Biochemist: The target is bacterial peptide methionine sulfoxide reductase, MsrA, which repairs oxidized methionine in proteins.

Its sequence is: MPFGVLSLYAPRDNGGMTDATQTPTSEIPSPAASGPQQAILAGGCFWCTEAVMQMVRGVTKIESGYIGGDTPHPDYRSVCSGETGHAEAVRVTFDPQVVSYKDLLGLFFATHDPTSLNRQGADAGTQYRSAVFPQTPEQERQTREVMADLDAQDVFGKPIVTSIEPATEFHVAEDYHQNYYADNSRQPYCVAVIAPKVAKLRKHYAEKLNA

The starting minibinder, 71 residues long, is: QFPFTYERFFAAVRDMRREMRANGFSREESSEVLLDLMDETAISYQESPEAGSRALREIERRVAAAIEARR

Structure prediction before any mutation:
């Protein structure tokens, strides 16, 4: 069906001299990327991923939450148990005319460790897994392409273990504007692991924002 | 216009990692250096192509200095 058409656009680089000949030619449909799109990315603690993505021109909204597990009403405490199958993730709303999905993926892979199965630094558990939840078949194709390219180049020195997972319901986390850590002190490993990591990343990016 | 292109960025990271390995850096040592620096460079590319290029050159200088210090 139209695979050869995209190859033919390459001649535009070699000799795109066209007179104003408006012969009856096949119309090439514009990409349908007229409105905002969403990407769902899991790269460990979602505050870390949120901090990175919120700096991107073209990102208009970021929501931290949970996705990919078996329980219908995840909350922070249940997800921290590692028993729900949900990943901590962010849902990124972006304008594809300003930033491409592939470029968001590039930043995602540049800013976390995609080579440690069910782990991000000191954070261990399936809730901290590296994962992408493509929202369209095109996002899935591009995710597979980027990962294959990075593996073929051996960029990280070991294989990428990021999972590509179905687009299931994204559950927005409610408690980020409350004293969540104080209210959930019964989960000490979550507090000890999440809070220092978020503080470190916030300090790092705050210094870059003061340009 | 988002200036980040993952192909150029990760090719540079690959080349720097290869160079560090050739000069006796362990896998963990090279990963720690490059992961910290990759964050900074990726963020700078979001600001402008010029800022991203400056950040990448700075990473290259820091990698070269780390290699030299290993003597």

Where does it sit?

Structural biologist: Its first two helices lie against a largely nonpolar helical surface around target Gly106, Ala110 and Thr111, and a neighboring loop carrying Val155 and Phe156. All structures and outcomes here are computed predictions, with no experimental measurement behind them.

Biochemist: Each round alters the parent sequence, the best design so far. Does changing binder phenylalanine 2 to glycine improve binding?

Structural biologist: No, predicted binding stays about the same, so the parent stands. In the opening loop, Phe2 rests against target Val56, Val99 and Asp103 and shares a backbone hydrogen bond with Val98. Glycine gives these up and the binder shifts, suggesting that they are dispensable.

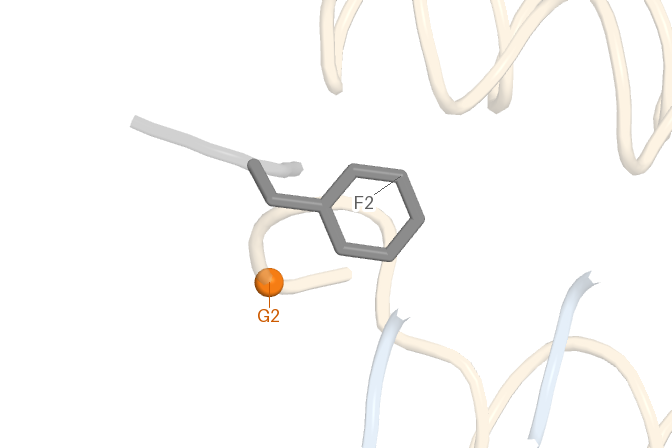
Phenylalanine 2 to glycine, superimposed, with the old residue gray and the new orange; target residues, blue in close-ups, are too distant to appear here. Dashes in these pictures mark polar contacts in a single prediction; the text counts only contacts that most of the models share.

Biochemist: After serine 31 to aspartate and glutamate 40 to arginine, does it bind more or less avidly?

Structural biologist: Apparently neither; modelled binding looks unchanged, and the pair is dropped. Neither original residue, both in helix 2, steadily engages the target. Asp31 only grazes target Phe156, and Arg40 finds no lasting partner.

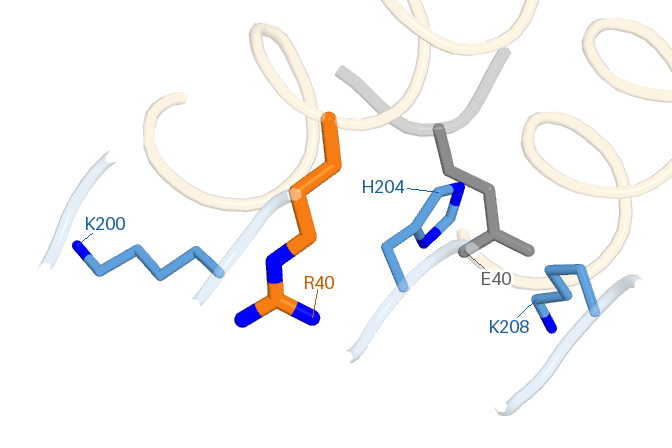
Glutamate 40 to arginine, with target Lys200, His204 and Lys208.

Biochemist: Would arginine 27 to asparagine count as affinity-maturing?

Structural biologist: Yes, predicted affinity rises, and Asn27 joins the parent sequence. Arg27, in helix 2, merely brushes target Gly157, whereas asparagine settles against it and hydrogen-bonds to its backbone. A short amide probably suits this exposed backbone better than a long, flexible side chain. Binder Tyr6 also gains a backbone hydrogen bond to target Asp103, though binder Glu7 brings a like charge near that aspartate.

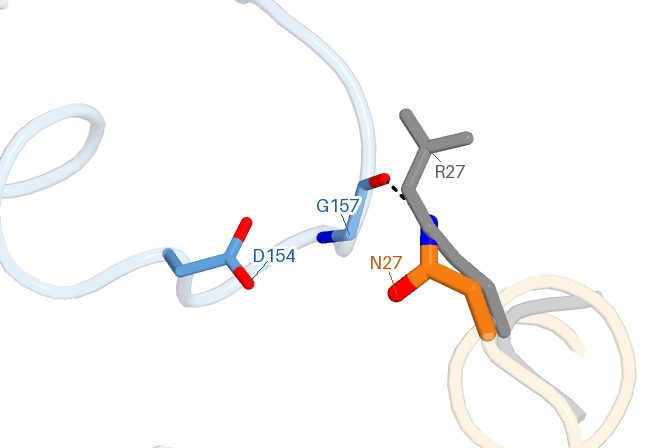
Arginine 27 to asparagine, superimposed, with target Asp154 and Gly157.

Biochemist: Would tyrosine 6 to isoleucine be worth keeping?

Structural biologist: No, computed binding declines. Tyr6, in helix 1, touches target Val146 and hydrogen-bonds to Asp149 and Asp103. Isoleucine meets target Tyr205 instead as the binder moves, and binder Phe4 leaves target Gly106. The ring and its hydroxyl may help position this end of the helix.

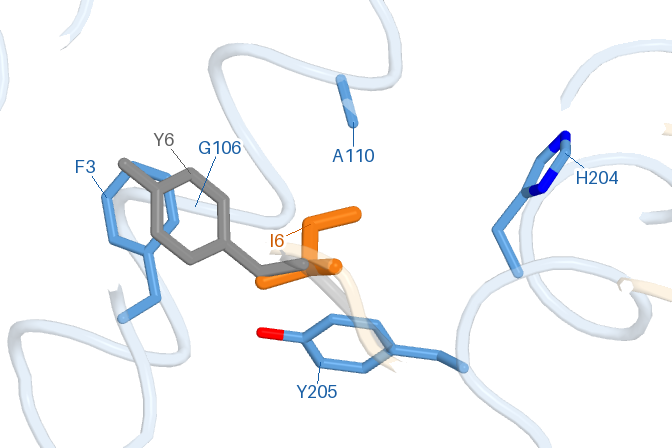
Tyrosine 6 to isoleucine, superimposed, with target Gly106, Ala110, His204 and Tyr205.

Biochemist: Does aspartate 39 to alanine make it bind better?

Structural biologist: Yes, predicted binding goes up greatly, and Ala39 is carried forward. Both residues lie against target Thr111 from helix 2, but alanine probably avoids the cost of stripping water from a carboxylate. Binder Arg17 gains a hydrogen bond to the target's Val155 backbone, binder Arg21 forms a salt bridge with target Asp154, and binder Ile43 reaches Thr111. Some nonpolar contacts lapse, including binder Phe9 with target Ala110.

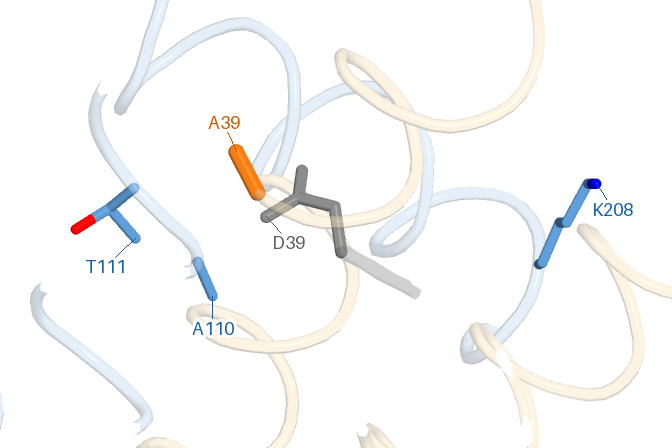
Aspartate 39 to alanine, with target Ala110, Thr111 and Lys208.

Biochemist: After methionine 38 to phenylalanine, is binding more or less avid?

Structural biologist: Far less avid, by prediction, so methionine stays. From helix 2, it spans target Ala110 and Phe156. Phenylalanine trades Phe156 for Thr111, the binder shifts, and its Arg17 loses target Asp154. A rigid ring seems unable to fit where the flexible chain does.

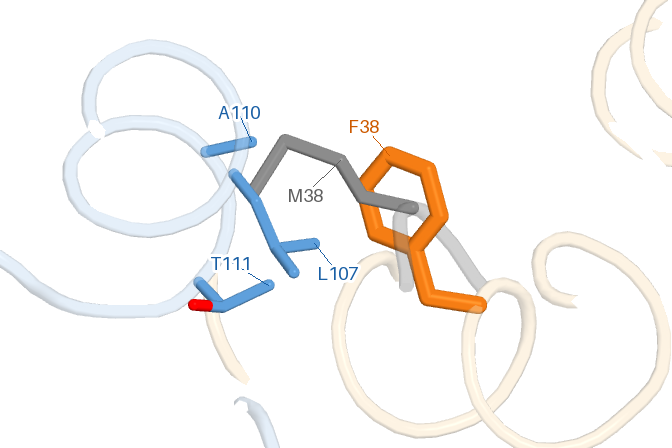
Methionine 38 to phenylalanine, superimposed, with target Leu107, Ala110 and Thr111.

Biochemist: Would threonine 5 to serine mature affinity?

Structural biologist: No, it erodes predicted affinity and is set aside. Either residue in this binder loop only skims target Asp103, so the contacts don't explain the loss.

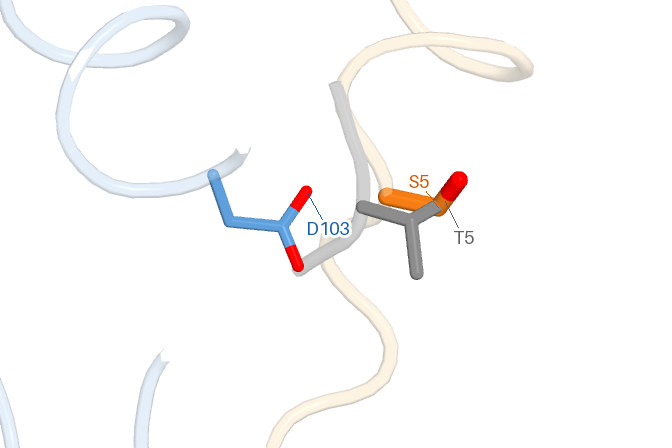
Threonine 5 to serine, with target Asp103.

Biochemist: Would changing both phenylalanine 9 and phenylalanine 10 to leucine be worthwhile?

Structural biologist: No, modelled binding declines, and the parent stands. Phe10, in helix 1, nestles among target Gly106, Phe109, Ala110, Leu150 and Val155; Leu10 retains only Leu150. Binder position 9 goes from grazing target Ala110 to lying against Gly106 and Leu107, and the binder docks differently. Losing Phe10's broad coverage is a plausible cause, but this round can't separate the changes.

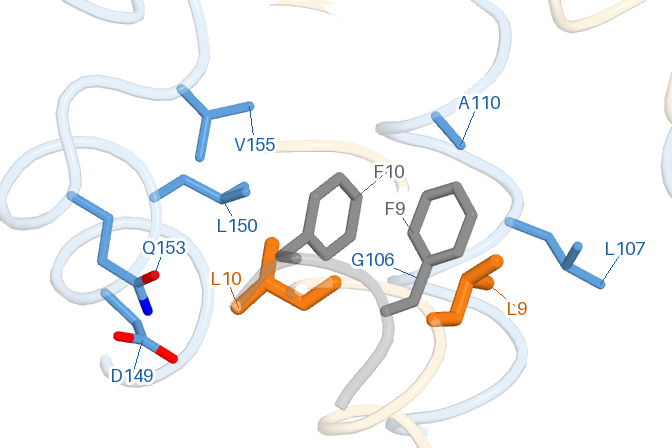
Phenylalanines 9 and 10 to leucine, with target Gly106, Leu107, Ala110, Leu150 and Val155.

Biochemist: Does isoleucine 43 to valine improve binding?

Structural biologist: No, it is predicted to bind far worse, so isoleucine remains. From helix 2, Ile43 contacts target Met55, Thr111 and Leu201. Valine is one carbon shorter and may underfill that space, although the variant can't be placed reliably enough to tell.

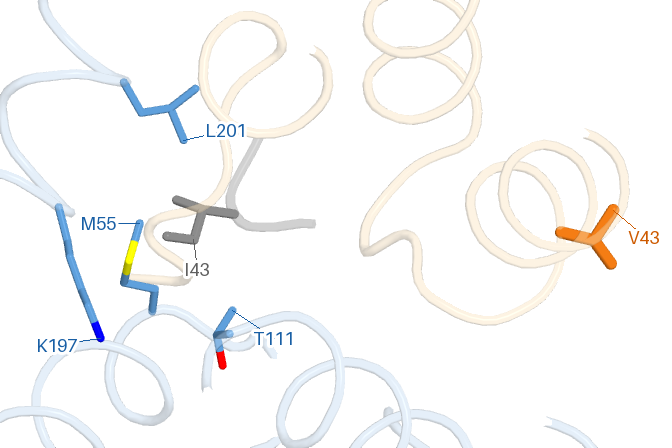
Isoleucine 43 to valine, overlaid on the parent's position, with target Met55, Thr111, Lys197 and Leu201.

Biochemist: After asparagine 27 to tyrosine and alanine 39 to isoleucine, does it bind more or less avidly?

Structural biologist: Much less avidly, the prediction suggests, and both are dropped. The parent's Asn27 bonds to target Gly157 and its Ala39 adjoins target Thr111, but the variant has no dependable docking arrangement. Either larger side chain might crowd its site, and I can't assign the blame.

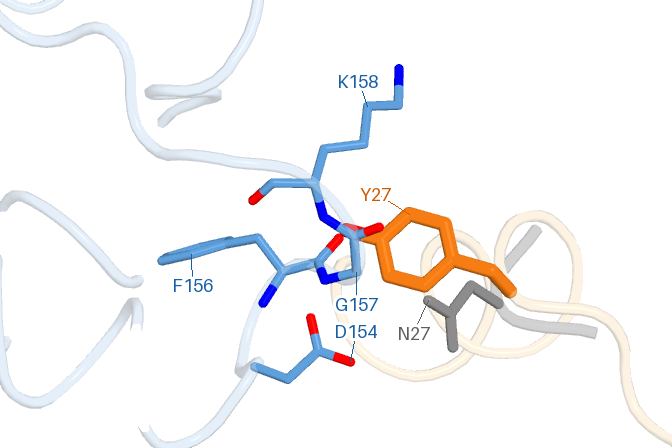
Asparagine 27 to tyrosine, overlaid on the parent's position, with target Asp154, Phe156, Gly157 and Lys158.

Biochemist: Would serine 44 to tyrosine with arginine 62 to isoleucine be affinity-maturing?

Structural biologist: No, computed affinity falls sharply, so the parent stands. Ser44, in helix 2, has no stable partner, while Tyr44 reaches target Tyr205. The binder shifts, and its Ile43 loses target Thr111. Position 62, in helix 3, stays off the target either way. Tyrosine might displace the binder, or isoleucine might unsettle its fold.

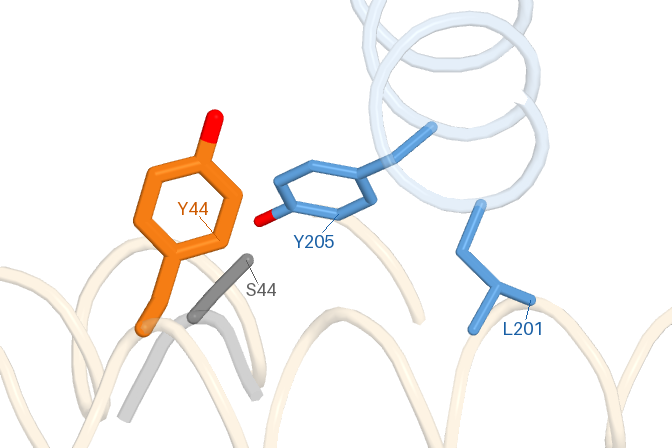
Serine 44 to tyrosine, with target Leu201 and Tyr205.

Biochemist: Would phenylalanine 10 to leucine alone be worth keeping?

Structural biologist: No, predicted binding declines steeply. Leu10 holds none of the ring's contacts, the binder moves, and its Arg17 loses a hydrogen bond to the target's Asp154 backbone. Phe10 therefore looks like an anchor. The double leucine variant suffers less, so Leu9 may partly compensate there.

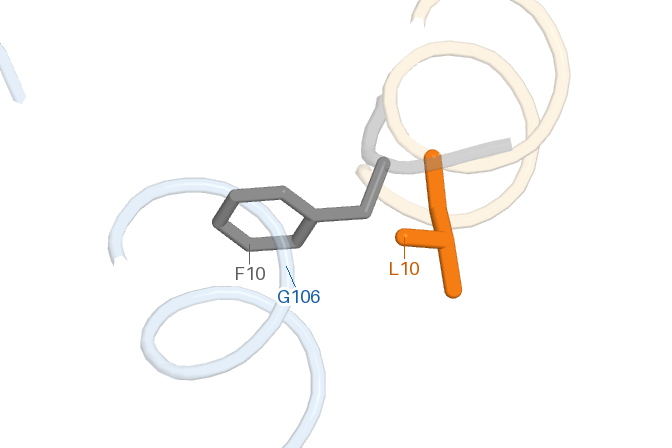
Phenylalanine 10 to leucine, superimposed, with target Gly106.

Biochemist: Does aspartate 36 to proline make it bind better?

Structural biologist: Yes, modelled binding goes up, and Pro36 enters the parent sequence. Asp36 has no lasting target contact, and proline only brushes target Val193. However, binder Arg17 now lies against target Phe156 and Gly157 and hydrogen-bonds to the Phe156 backbone. Proline usually disrupts helices; here it may adjust helix 2 favorably, or removing the charge may help.

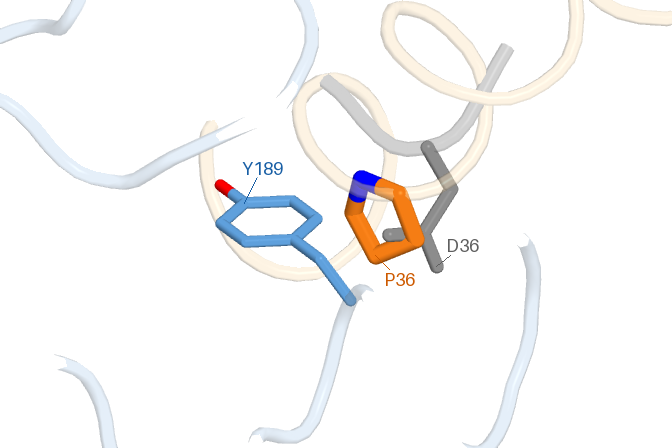
Aspartate 36 to proline, with target Tyr189.

Biochemist: After phenylalanine 2 to glycine with phenylalanine 9 to leucine, is binding more or less avid?

Structural biologist: More avid, by prediction, and both are carried forward. Position 2 has no steady contact before or after, and either residue at 9 just skims target Ala110. The benefit seems indirect: the binder shifts, its Phe4 leaves target Asp103 and Gly106, and its Tyr6 moves from target Lys102 onto Asp103, Gly106 and Leu107. Neither change is isolated on this parent, so the credit goes to the pair.

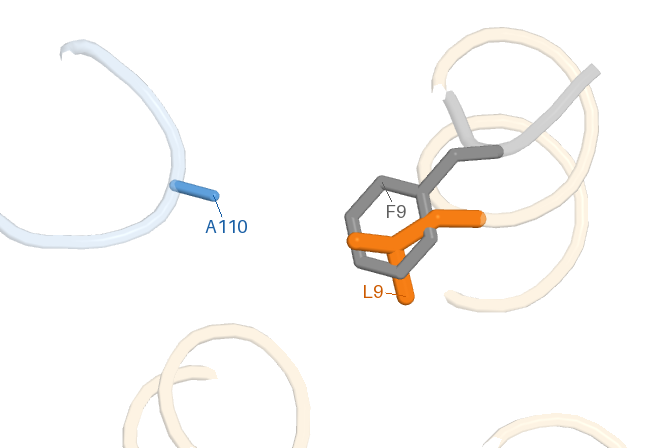
Phenylalanine 9 to leucine, with target Ala110.

Biochemist: Would glutamine 46 to valine mature affinity?

Structural biologist: No, predicted affinity stays about flat, and glutamine remains. From helix 2, both touch target Met55 and Leu107. Valine adds target Val56, but the binder shifts and its Ala39 loses target Thr111, perhaps cancelling the gain.

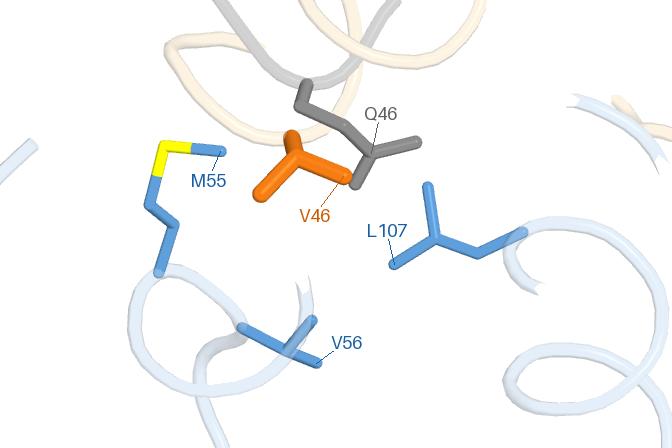
Glutamine 46 to valine, with target Met55, Val56 and Leu107.

Biochemist: Which design is best overall?

Structural biologist: The one carrying Gly2, Leu9, Asn27, Pro36 and Ala39, which is predicted to bind far better than the start, with a confidently modelled interface.

Its sequence is: QGPFTYERLFAAVRDMRREMRANGFSNEESSEVLLPLMAETAISYQESPEAGSRALREIERRVAAAIEARR

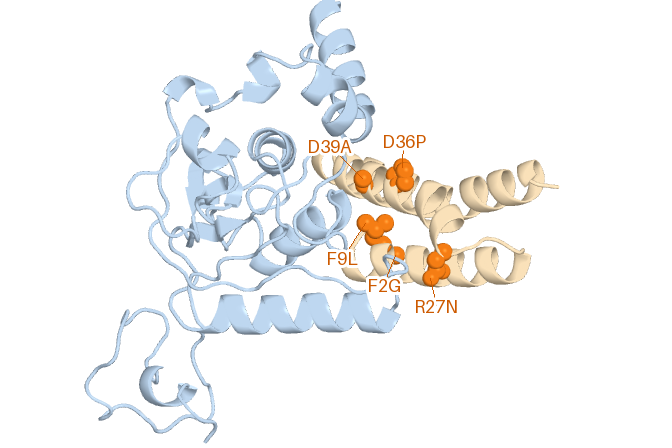
The final complex, target pale blue and binder pale orange, with side chains that differ from the start as orange spheres.

Biochemist: What does this target want from a binder?

Structural biologist: The predictions favor a closely fitted nonpolar center: an aromatic Phe10 among target Gly106, Ala110, Leu150 and Val155, a flexible Met38 reaching target Phe156, a small, uncharged Ala39 against target Thr111, and Ile43 beside target Met55.

Along the target's Asp154 to Gly157 loop, they favor polar partners, with binder Arg17, Asn27 and Ser31 hydrogen-bonding to its backbone and binder Arg21 pairing with Asp154. They also prefer binder Thr5, Tyr6, Pro36, and Gly2 together with Leu9, for less certain reasons.

They disfavor shrinking binder positions 10 or 43, phenylalanine at 38 and aspartate at 39. Bulk at 27, 39 or 44 also merits caution, though that evidence comes only from paired changes.